The target is a bacterial thioredoxin family protein.

Target sequence: MLKFQILGTGCAKCNNLADNAKEAAETLGEAVEIEKITDLNEIMTFGCMTTPGLAINGQLVSQGKLLKPDQIMKLIKPSAGE

Starting antibody Fv, numbered sequentially along each chain: VH: QVQLQESGPGLVKPSETLSLTCTVSGGSGSISGSLFGWIRQPPGKGLEWIGSILSFEYINYNPSLKSRVTISVDTSKNQFSLKMNSMTAADTAVYYCARLDPFEDEDDDDRIFFIFAYWGQGTLVTVSS VL: QSALTQPPSVSGAPGQRVAISCTGSSALIEYFGNMHWYQQLPRTAPKLLIYGNKNRPSGVPDRFSGSQSGTSASLVITGLQPEDEADYFCQSILDSLNQLVFGTGTKVTVL

In silico complex, binder last:
Amino acid sequence: MLKFQILGTGCAKCNNLADNAKEAAETLGEAVEIEKITDLNEIMTFGCMTTPGLAINGQLVSQGKLLKPDQIMKLIKPSAGE
Amino acid sequence: QVQLQESGPGLVKPSETLSLTCTVSGGSGSISGSLFGWIRQPPGKGLEWIGSILSFEYINYNPSLKSRVTISVDTSKNQFSLKMNSMTAADTAVYYCARLDPFEDEDDDDRIFFIFAYWGQGTLVTVSS
Amino acid sequence: QSALTQPPSVSGAPGQRVAISCTGSSALIEYFGNMHWYQQLPRTAPKLLIYGNKNRPSGVPDRFSGSQSGTSASLVITGLQPEDEADYFCQSILDSLNQLVFGTGTKVTVL
Repeated sequence: MLKFQILGTGCAKCNNLADNAKEAAETLGEAVEIEKITDLNEIMTFGCMTTPGLAINGQLVSQGKLLKPDQIMKLIKPSAGE
Repeated sequence: QVQLQESGPGLVKPSETLSLTCTVSGGSGSISGSLFGWIRQPPGKGLEWIGSILSFEYINYNPSLKSRVTISVDTSKNQFSLKMNSMTAADTAVYYCARLDPFEDEDDDDRIFFIFAYWGQGTLVTVSS
Repeated sequence: QSALTQPPSVSGAPGQRVAISCTGSSALIEYFGNMHWYQQLPRTAPKLLIYGNKNRPSGVPDRFSGSQSGTSASLVITGLQPEDEADYFCQSILDSLNQLVFGTGTKVTVL
């Protein structure tokens, strides 16, 4: 089970990032849970300095970017591009 | 309006440990749920980020300083502290504490930035034999 | 050394336009979009001037503007005034580990 945290105010880019994360996990055949974090104090606890942010299993892996599904797939399986 | 005040010794001997405290007052008055950092500036030179507390459990340090720096918080006193071991003449600088605040991008309503918006007045620390 | 390089100084007469560049390595380009600028008057703490490349906080005059292209960001002051004589620093995040980096600083002199 992969847990994705989408860090941001819940606007369009955050929803698009969540959709892209779901698509990435489905393409890899991974079970996924998506949590949207919209409270600014909670976002800061991930170490996120710029939204939208993406965390995987509580670890910040991207910030300030709207990642596409293929970019997220590489963050799930870093060796997949090797 | 939030106010930050640095305090500590103005003079430190080489090889000794610097201890600085940043006291937060005004505004909400509480450091709970707020983010703070330490920045220094050697005389006549640029700014160097030392480290930031992003939560009670998430502290980032400048890698070049990490081996000798400790940042901590004391919520009962509304204070953030900096300890820096093994001081040398190269560590002579004005030391600032600052608060990170959220700012929204005017053109991109999904983008929030956390930025040093409030700074203390700074305290000069001289390292002299 | 800072990963963000600025010219040491720029100058202009009152009313003129000056521009300050802030250049990072190609490794920083993924994190550009969050370049911030600070103004530091003599013997004072830095003050936030521009954030997120182009946004002005409340109280900052519209003669200050910012932009980014590639690995470079720019702060522009139009209608230069004597009170704009100060040091200016860019600031960004170095990588996903939240390493904050300030530029080398630029002294603006008003002639």

Every structure and binding outcome described here comes from computational prediction, and none has been measured.

Is heavy L35F tolerated without loss of affinity?

Prediction: Yes, and the computed affinity even improves. In CDR-H1, leucine and phenylalanine both rest against target M44, and the larger ring may cover the methionine more fully. Elsewhere, light D95 gains a hydrogen bond to the backbone of target Q63, while heavy S55 leaves target T45 and heavy F114 leaves target C48. This variant becomes the incumbent, the design on which the next trial builds.

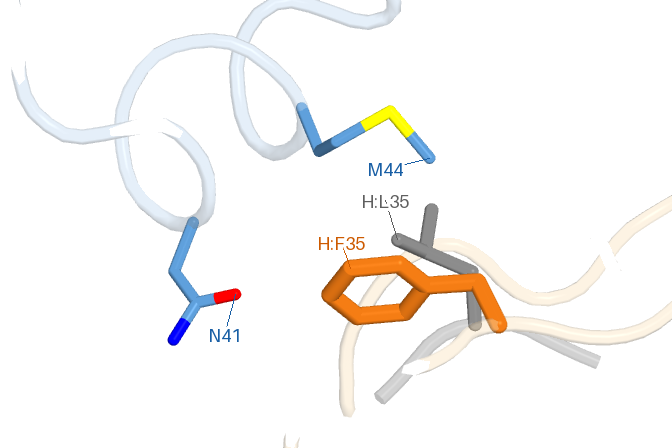
Heavy L35F is shown with the old side chain in gray, the new one in orange, and target N41 and M44 in blue. Dashes in these pictures mark polar contacts in a single prediction; some don't hold up in repeat predictions, and the text doesn't count them.

Would light N98D make the binder better?

Prediction: Probably not; it looks worse. The CDR-L3 asparagine hydrogen-bonds to target Q63, whereas aspartate finds no lasting partner, perhaps because its side chain cannot donate a hydrogen bond. Light L97 settles against target V61 and Q63, but bonds to the target backbone at A12 and Q63 disappear. The asparagine stays.

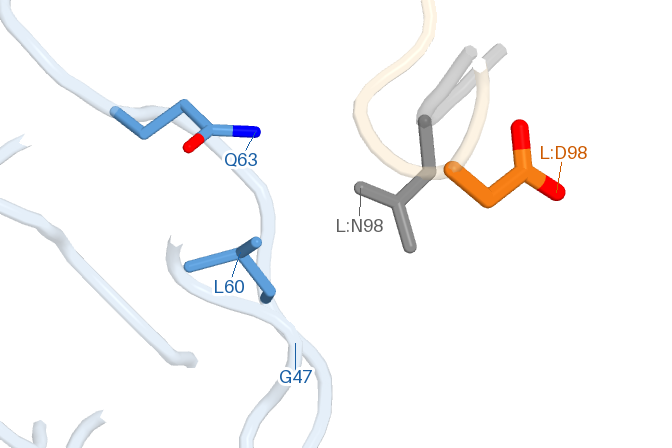
Light N98D is shown with target G47, L60 and Q63.

What is the expected binding outcome of light Y31L + light N34I?

Prediction: Likely comparable to the incumbent. Both mutations lie in CDR-L1. Light position 31 only grazes target K65 with either side chain, while light I34 replaces the asparagine's glancing contact at target T50 and G64 with closer packing on T50. Packing also grows elsewhere, though heavy D110 loses its bond to the backbone of target A12. Neither mutation is kept.

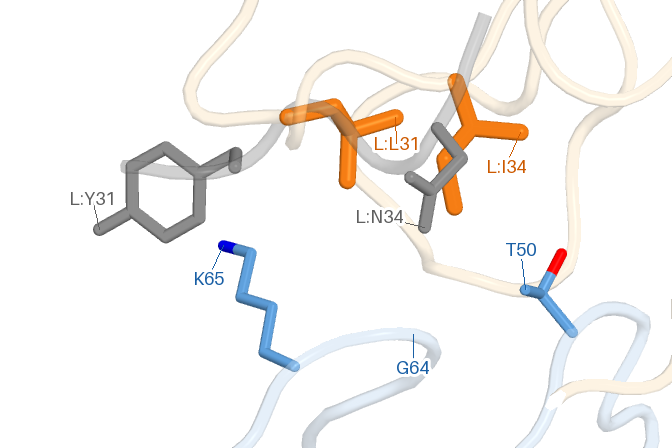
Light Y31L + light N34I appear beside target T50, G64 and K65.

Where does heavy L54I + light L100V land relative to the incumbent?

Prediction: On par. In CDR-H2, heavy I54 sits against target M44 and G47, which the leucine only brushes. In CDR-L3, the smaller light V100 still reaches target M49. Both swaps preserve hydrophobic character, which may be why so little changes. The incumbent stands.

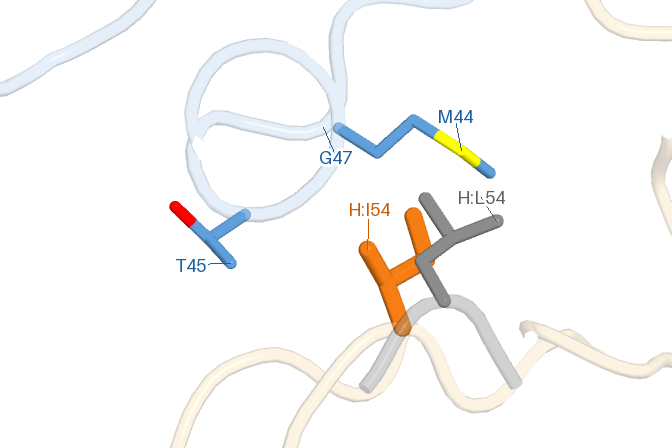
Heavy L54I is drawn with target M44, T45 and G47.

Is heavy R111T + light N34G tolerated without loss of affinity?

Prediction: Yes, with modelled affinity about unchanged. Heavy R111 in CDR-H3 bonds to the backbone of target T51 but puts a positive charge near target K13. Threonine gives up that bond, removes the charge and hydrogen-bonds to K13 itself. Light G34 loses the asparagine's faint contacts, and light D95 loses its bond to the target Q63 backbone and its salt bridge with K65. Gains and losses may cancel, and the pair is not adopted.

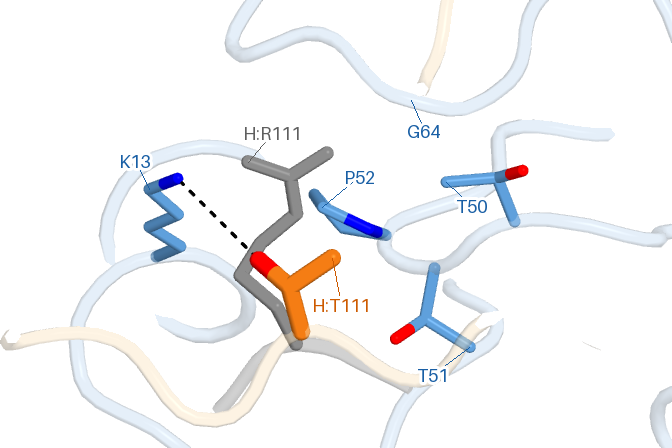
Heavy R111T is shown among target K13, T50, T51, P52 and G64.

Would heavy R111H make the binder better?

Prediction: Probably not; predicted binding is weaker. Histidine retains the hydrogen bond to the backbone of target T51 and no longer sets a like charge beside target K13, so the contacts do not explain the decline. The incumbent is unchanged.

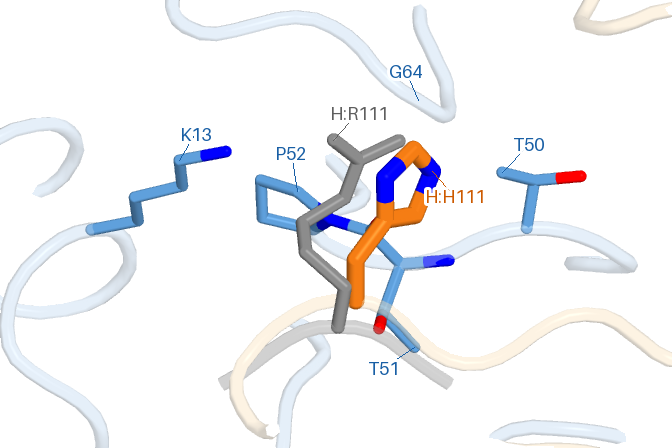
Heavy R111H is shown among target K13, T50, T51, P52 and G64.

How is heavy L100N + heavy F114Y expected to bind relative to the incumbent?

Prediction: Likely less well. Both mutations add polarity where CDR-H3 meets a hydrophobic patch. Heavy N100 hardly reaches target M49, against which the leucine rests. Heavy Y114 keeps the contacts with target M44 and M49, but trades packing on L40 for a hydrogen bond to its backbone and contact with I43. Heavy F113 also leaves target T50. The patch may prefer nonpolar partners, though neither mutation can be blamed alone. Both are dropped.

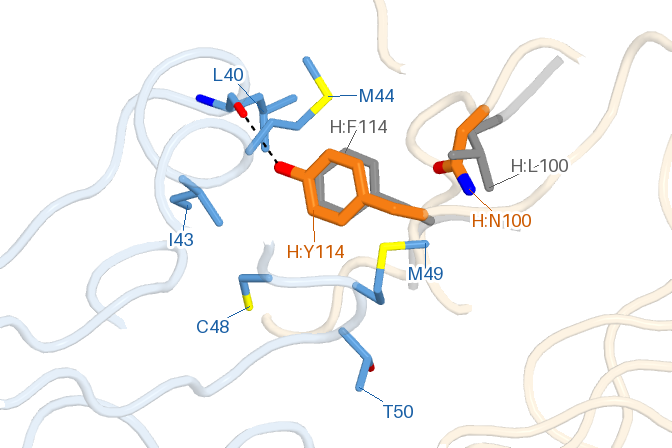
Heavy L100N + heavy F114Y appear with target L40, I43, M44 and M49.

Where does heavy D110F + heavy I112R land relative to the incumbent?

Prediction: Far below it. In CDR-H3, heavy D110 hydrogen-bonds to the backbone of target A12 and K13, near the start of a helix, where a negative charge is generally welcome. Phenylalanine lies against target C11, K13 and P52 but cannot make those bonds. Heavy R112 keeps the backbone pairing with target T51 yet loses the isoleucine's packing on T9 and L40, and heavy R111 loses its own bond to T51. The more positive loop may also repel target K13. The two effects cannot be separated, and the pair is discarded.

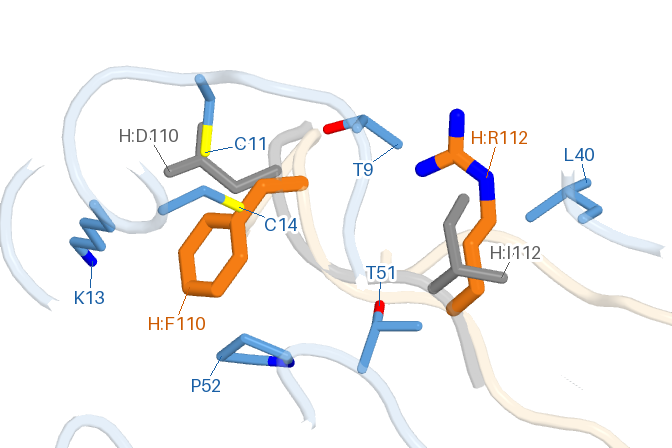
Heavy D110F + heavy I112R are drawn with target T9, C11, K13, L40, T51 and P52.

Is heavy L54Q + light I93Y tolerated without loss of affinity?

Prediction: Yes, with expected affinity much the same. Where the leucine makes only faint contact, heavy Q54 hydrogen-bonds to the backbone of target M44 and C48 and leans on G47. Light Y93 in CDR-L3 keeps the isoleucine's contact with target M49 but not with Q63. The new bonds may be offset by the cost of burying an amide, or by losses such as heavy F113 leaving target T50. Neither mutation goes forward.

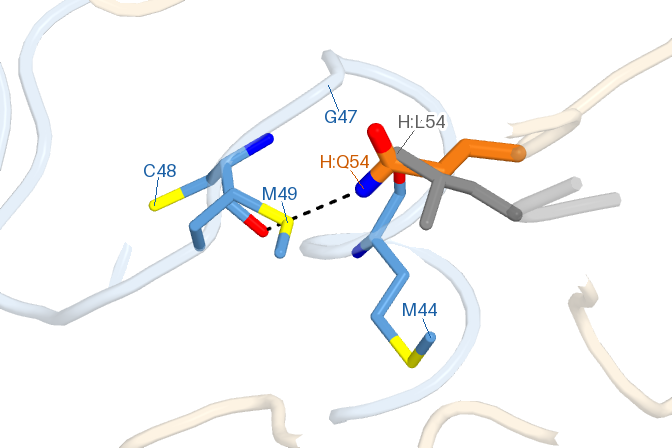
Heavy L54Q appears beside target M44, G47, C48 and M49.

Would heavy R111T + heavy F114I make the binder better?

Prediction: Probably, yes. Heavy T111 again replaces a like charge near target K13 with a hydrogen bond to it. Heavy I114 gives up the ring's contact with target L40 but keeps the packing on M44 and M49 and the backbone pairing with M49. Heavy S55 regains target T45, while heavy I112 slips off target T9. Charge relief and a compact hydrophobic side chain may both help, but neither mutation is tested alone. The pair enters the incumbent.

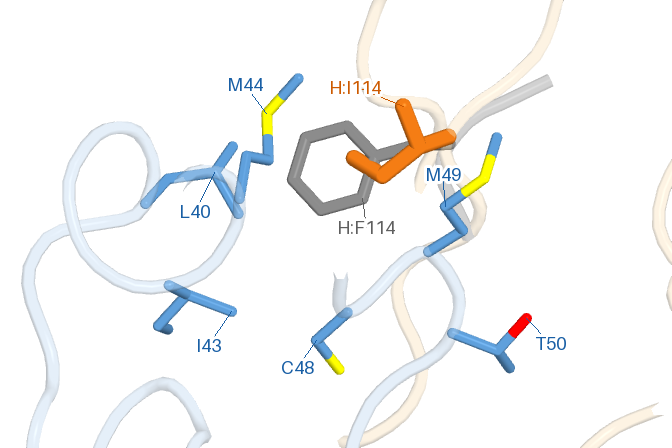
Heavy F114I is shown with target L40, I43, M44 and M49.

What binding outcome is expected for heavy F56D + light N53D?

Prediction: Likely improved over the incumbent. Neither site, in CDR-H2 and CDR-L2 respectively, holds a stable contact with the target before or after. Packing shifts elsewhere: heavy F35 reaches target M49 as light L100 leaves it, heavy L54 moves from target G47 to T45, and heavy E57 replaces heavy S55 against T45. The benefit may be indirect, and the contacts do not settle its cause. Both mutations are carried forward.

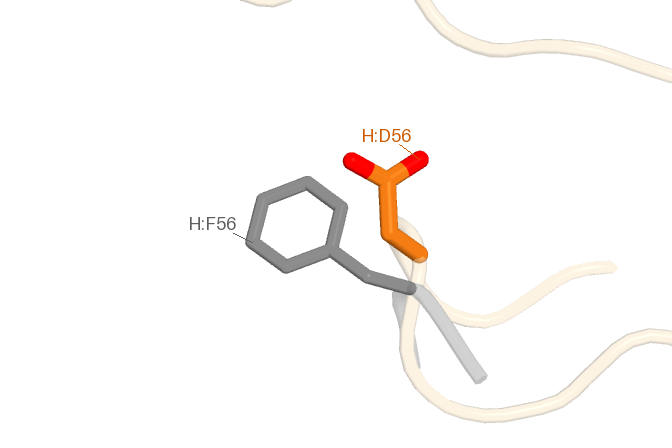
Heavy F56D is shown with no target residue near enough to draw.

Where does heavy G33D + heavy Y58V land relative to the incumbent?

Prediction: Below it. Heavy position 33 in CDR-H1 only skims target N41 and M44 either way. In CDR-H2, heavy Y58 covers target F46 and G47, whereas valine touches T45 instead. Light N98 also loses its hydrogen bonds to target G47 and Q63. Removing the ring is a plausible cause, though the added aspartate may contribute. Both are set aside.

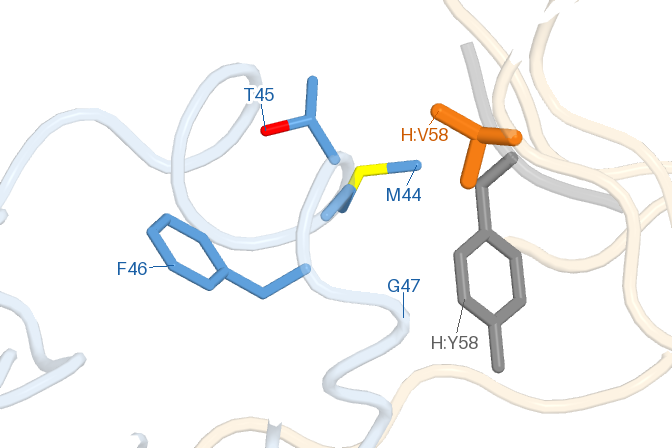
Heavy Y58V is drawn with target M44, T45, F46 and G47.

Is light D95N tolerated without loss of affinity?

Prediction: Yes, computed affinity is about the same. The CDR-L3 aspartate hydrogen-bonds to target Q63 and forms a salt bridge with K65, while asparagine only brushes both. Those interactions may add little net energy, as is common when water competes for polar groups. The incumbent keeps its aspartate.

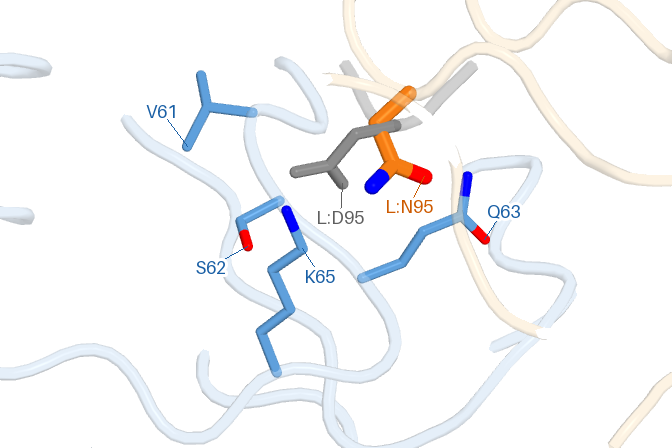
Light D95N appears with target V61, S62, Q63 and K65.

Would light D95S make the binder better?

Prediction: Probably not; it looks unchanged. Serine preserves the hydrogen bonds with target Q63 and rests against K65 without a salt bridge. Together with the previous trial, this suggests that the negative charge here is dispensable. The mutation is not adopted.

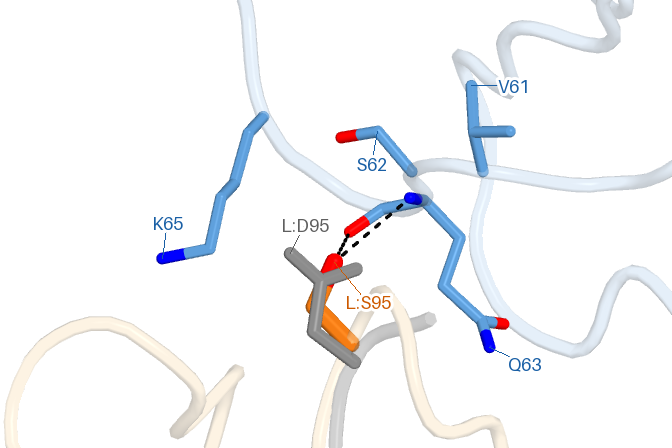
Light D95S appears with target V61, S62, Q63 and K65.

What is the expected binding outcome of heavy L54I + heavy D109G?

Prediction: Likely impaired relative to the incumbent. Heavy I54 meets target M44 and T45 just as leucine does, and heavy position 109 in CDR-H3 has no lasting contact either way. Elsewhere, heavy F35 yields target M49 to light L100, heavy E57 leaves target T45, and light D95 loses its bond to the target Q63 backbone. Since heavy L54I is tolerated in an earlier pairing, glycine may be loosening the loop, but no trial isolates it. The pair is dropped.

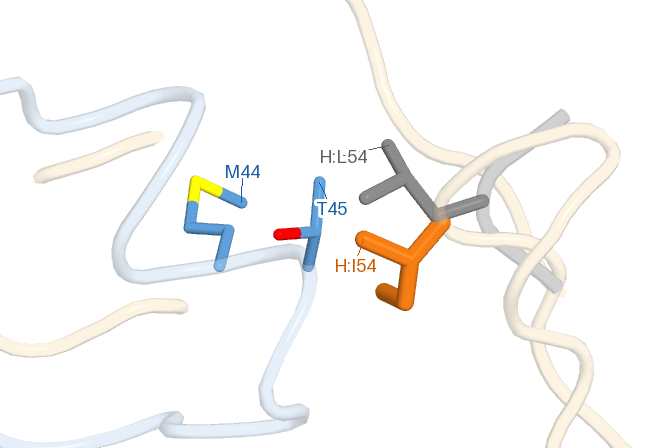
Heavy L54I is shown beside target M44 and T45.

Where does light F32L land relative to the incumbent?

Prediction: On par. Both side chains at this CDR-L1 position only graze target K65, which suggests that the ring contributes little. The incumbent stays.

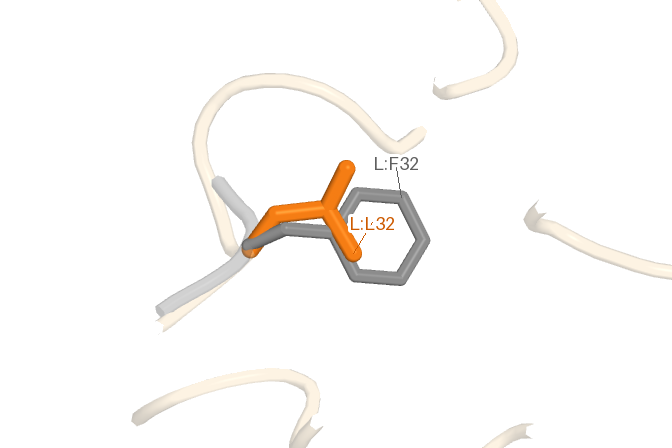
Light F32L is shown with no target residue within drawing range.

Which design comes out best overall?

Prediction: The incumbent carrying heavy L35F + heavy F56D + heavy R111T + heavy F114I + light N53D. Its predicted binding is far better than that of the starting design, and its interface is modelled with confidence.

Final sequence: VH: QVQLQESGPGLVKPSETLSLTCTVSGGSGSISGSFFGWIRQPPGKGLEWIGSILSDEYINYNPSLKSRVTISVDTSKNQFSLKMNSMTAADTAVYYCARLDPFEDEDDDDTIFIIFAYWGQGTLVTVSS VL: QSALTQPPSVSGAPGQRVAISCTGSSALIEYFGNMHWYQQLPRTAPKLLIYGDKNRPSGVPDRFSGSQSGTSASLVITGLQPEDEADYFCQSILDSLNQLVFGTGTKVTVL

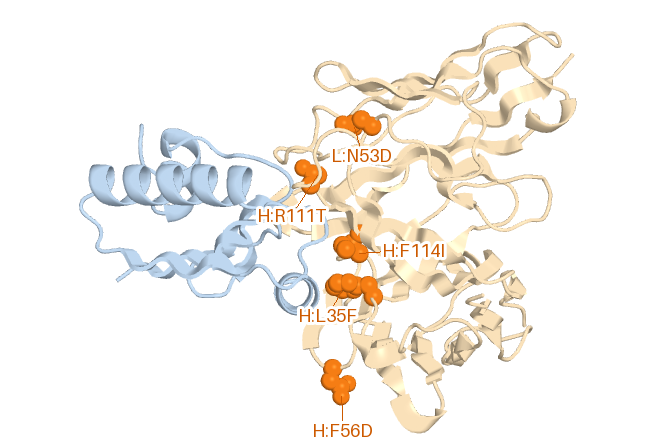
The final complex shows the target in pale blue, the binder in pale orange, and the side chains that differ from the start as orange spheres.

What does this target want from a binder?

The predictions favor an interface built around CDR-H3, with heavy I112 and I114 pairing backbone to backbone with target T51 and M49. Near target K13, they favor acidic or small polar partners: heavy D108 for a salt bridge, heavy D110 for the helix backbone and heavy T111 for a hydrogen bond. Around target M44 and M49, they favor hydrophobic side chains such as heavy F35 and I114. They also favor keeping the ring of heavy Y58 against target F46 and G47, and the amide of light N98 beside target Q63. Aspartates at heavy 56 and light 53 help as a pair, without steady contact.

The models leave room for variation at heavy 54 and light 31, 32, 34, 93 and 95. They disfavor light N98D and heavy R111H individually. On the less direct evidence of paired mutations, they also disfavor adding polarity at heavy 100 and 114, shrinking heavy Y58, placing glycine at heavy 109 and, most strongly, replacing heavy D110 and I112 with an aromatic and a basic residue.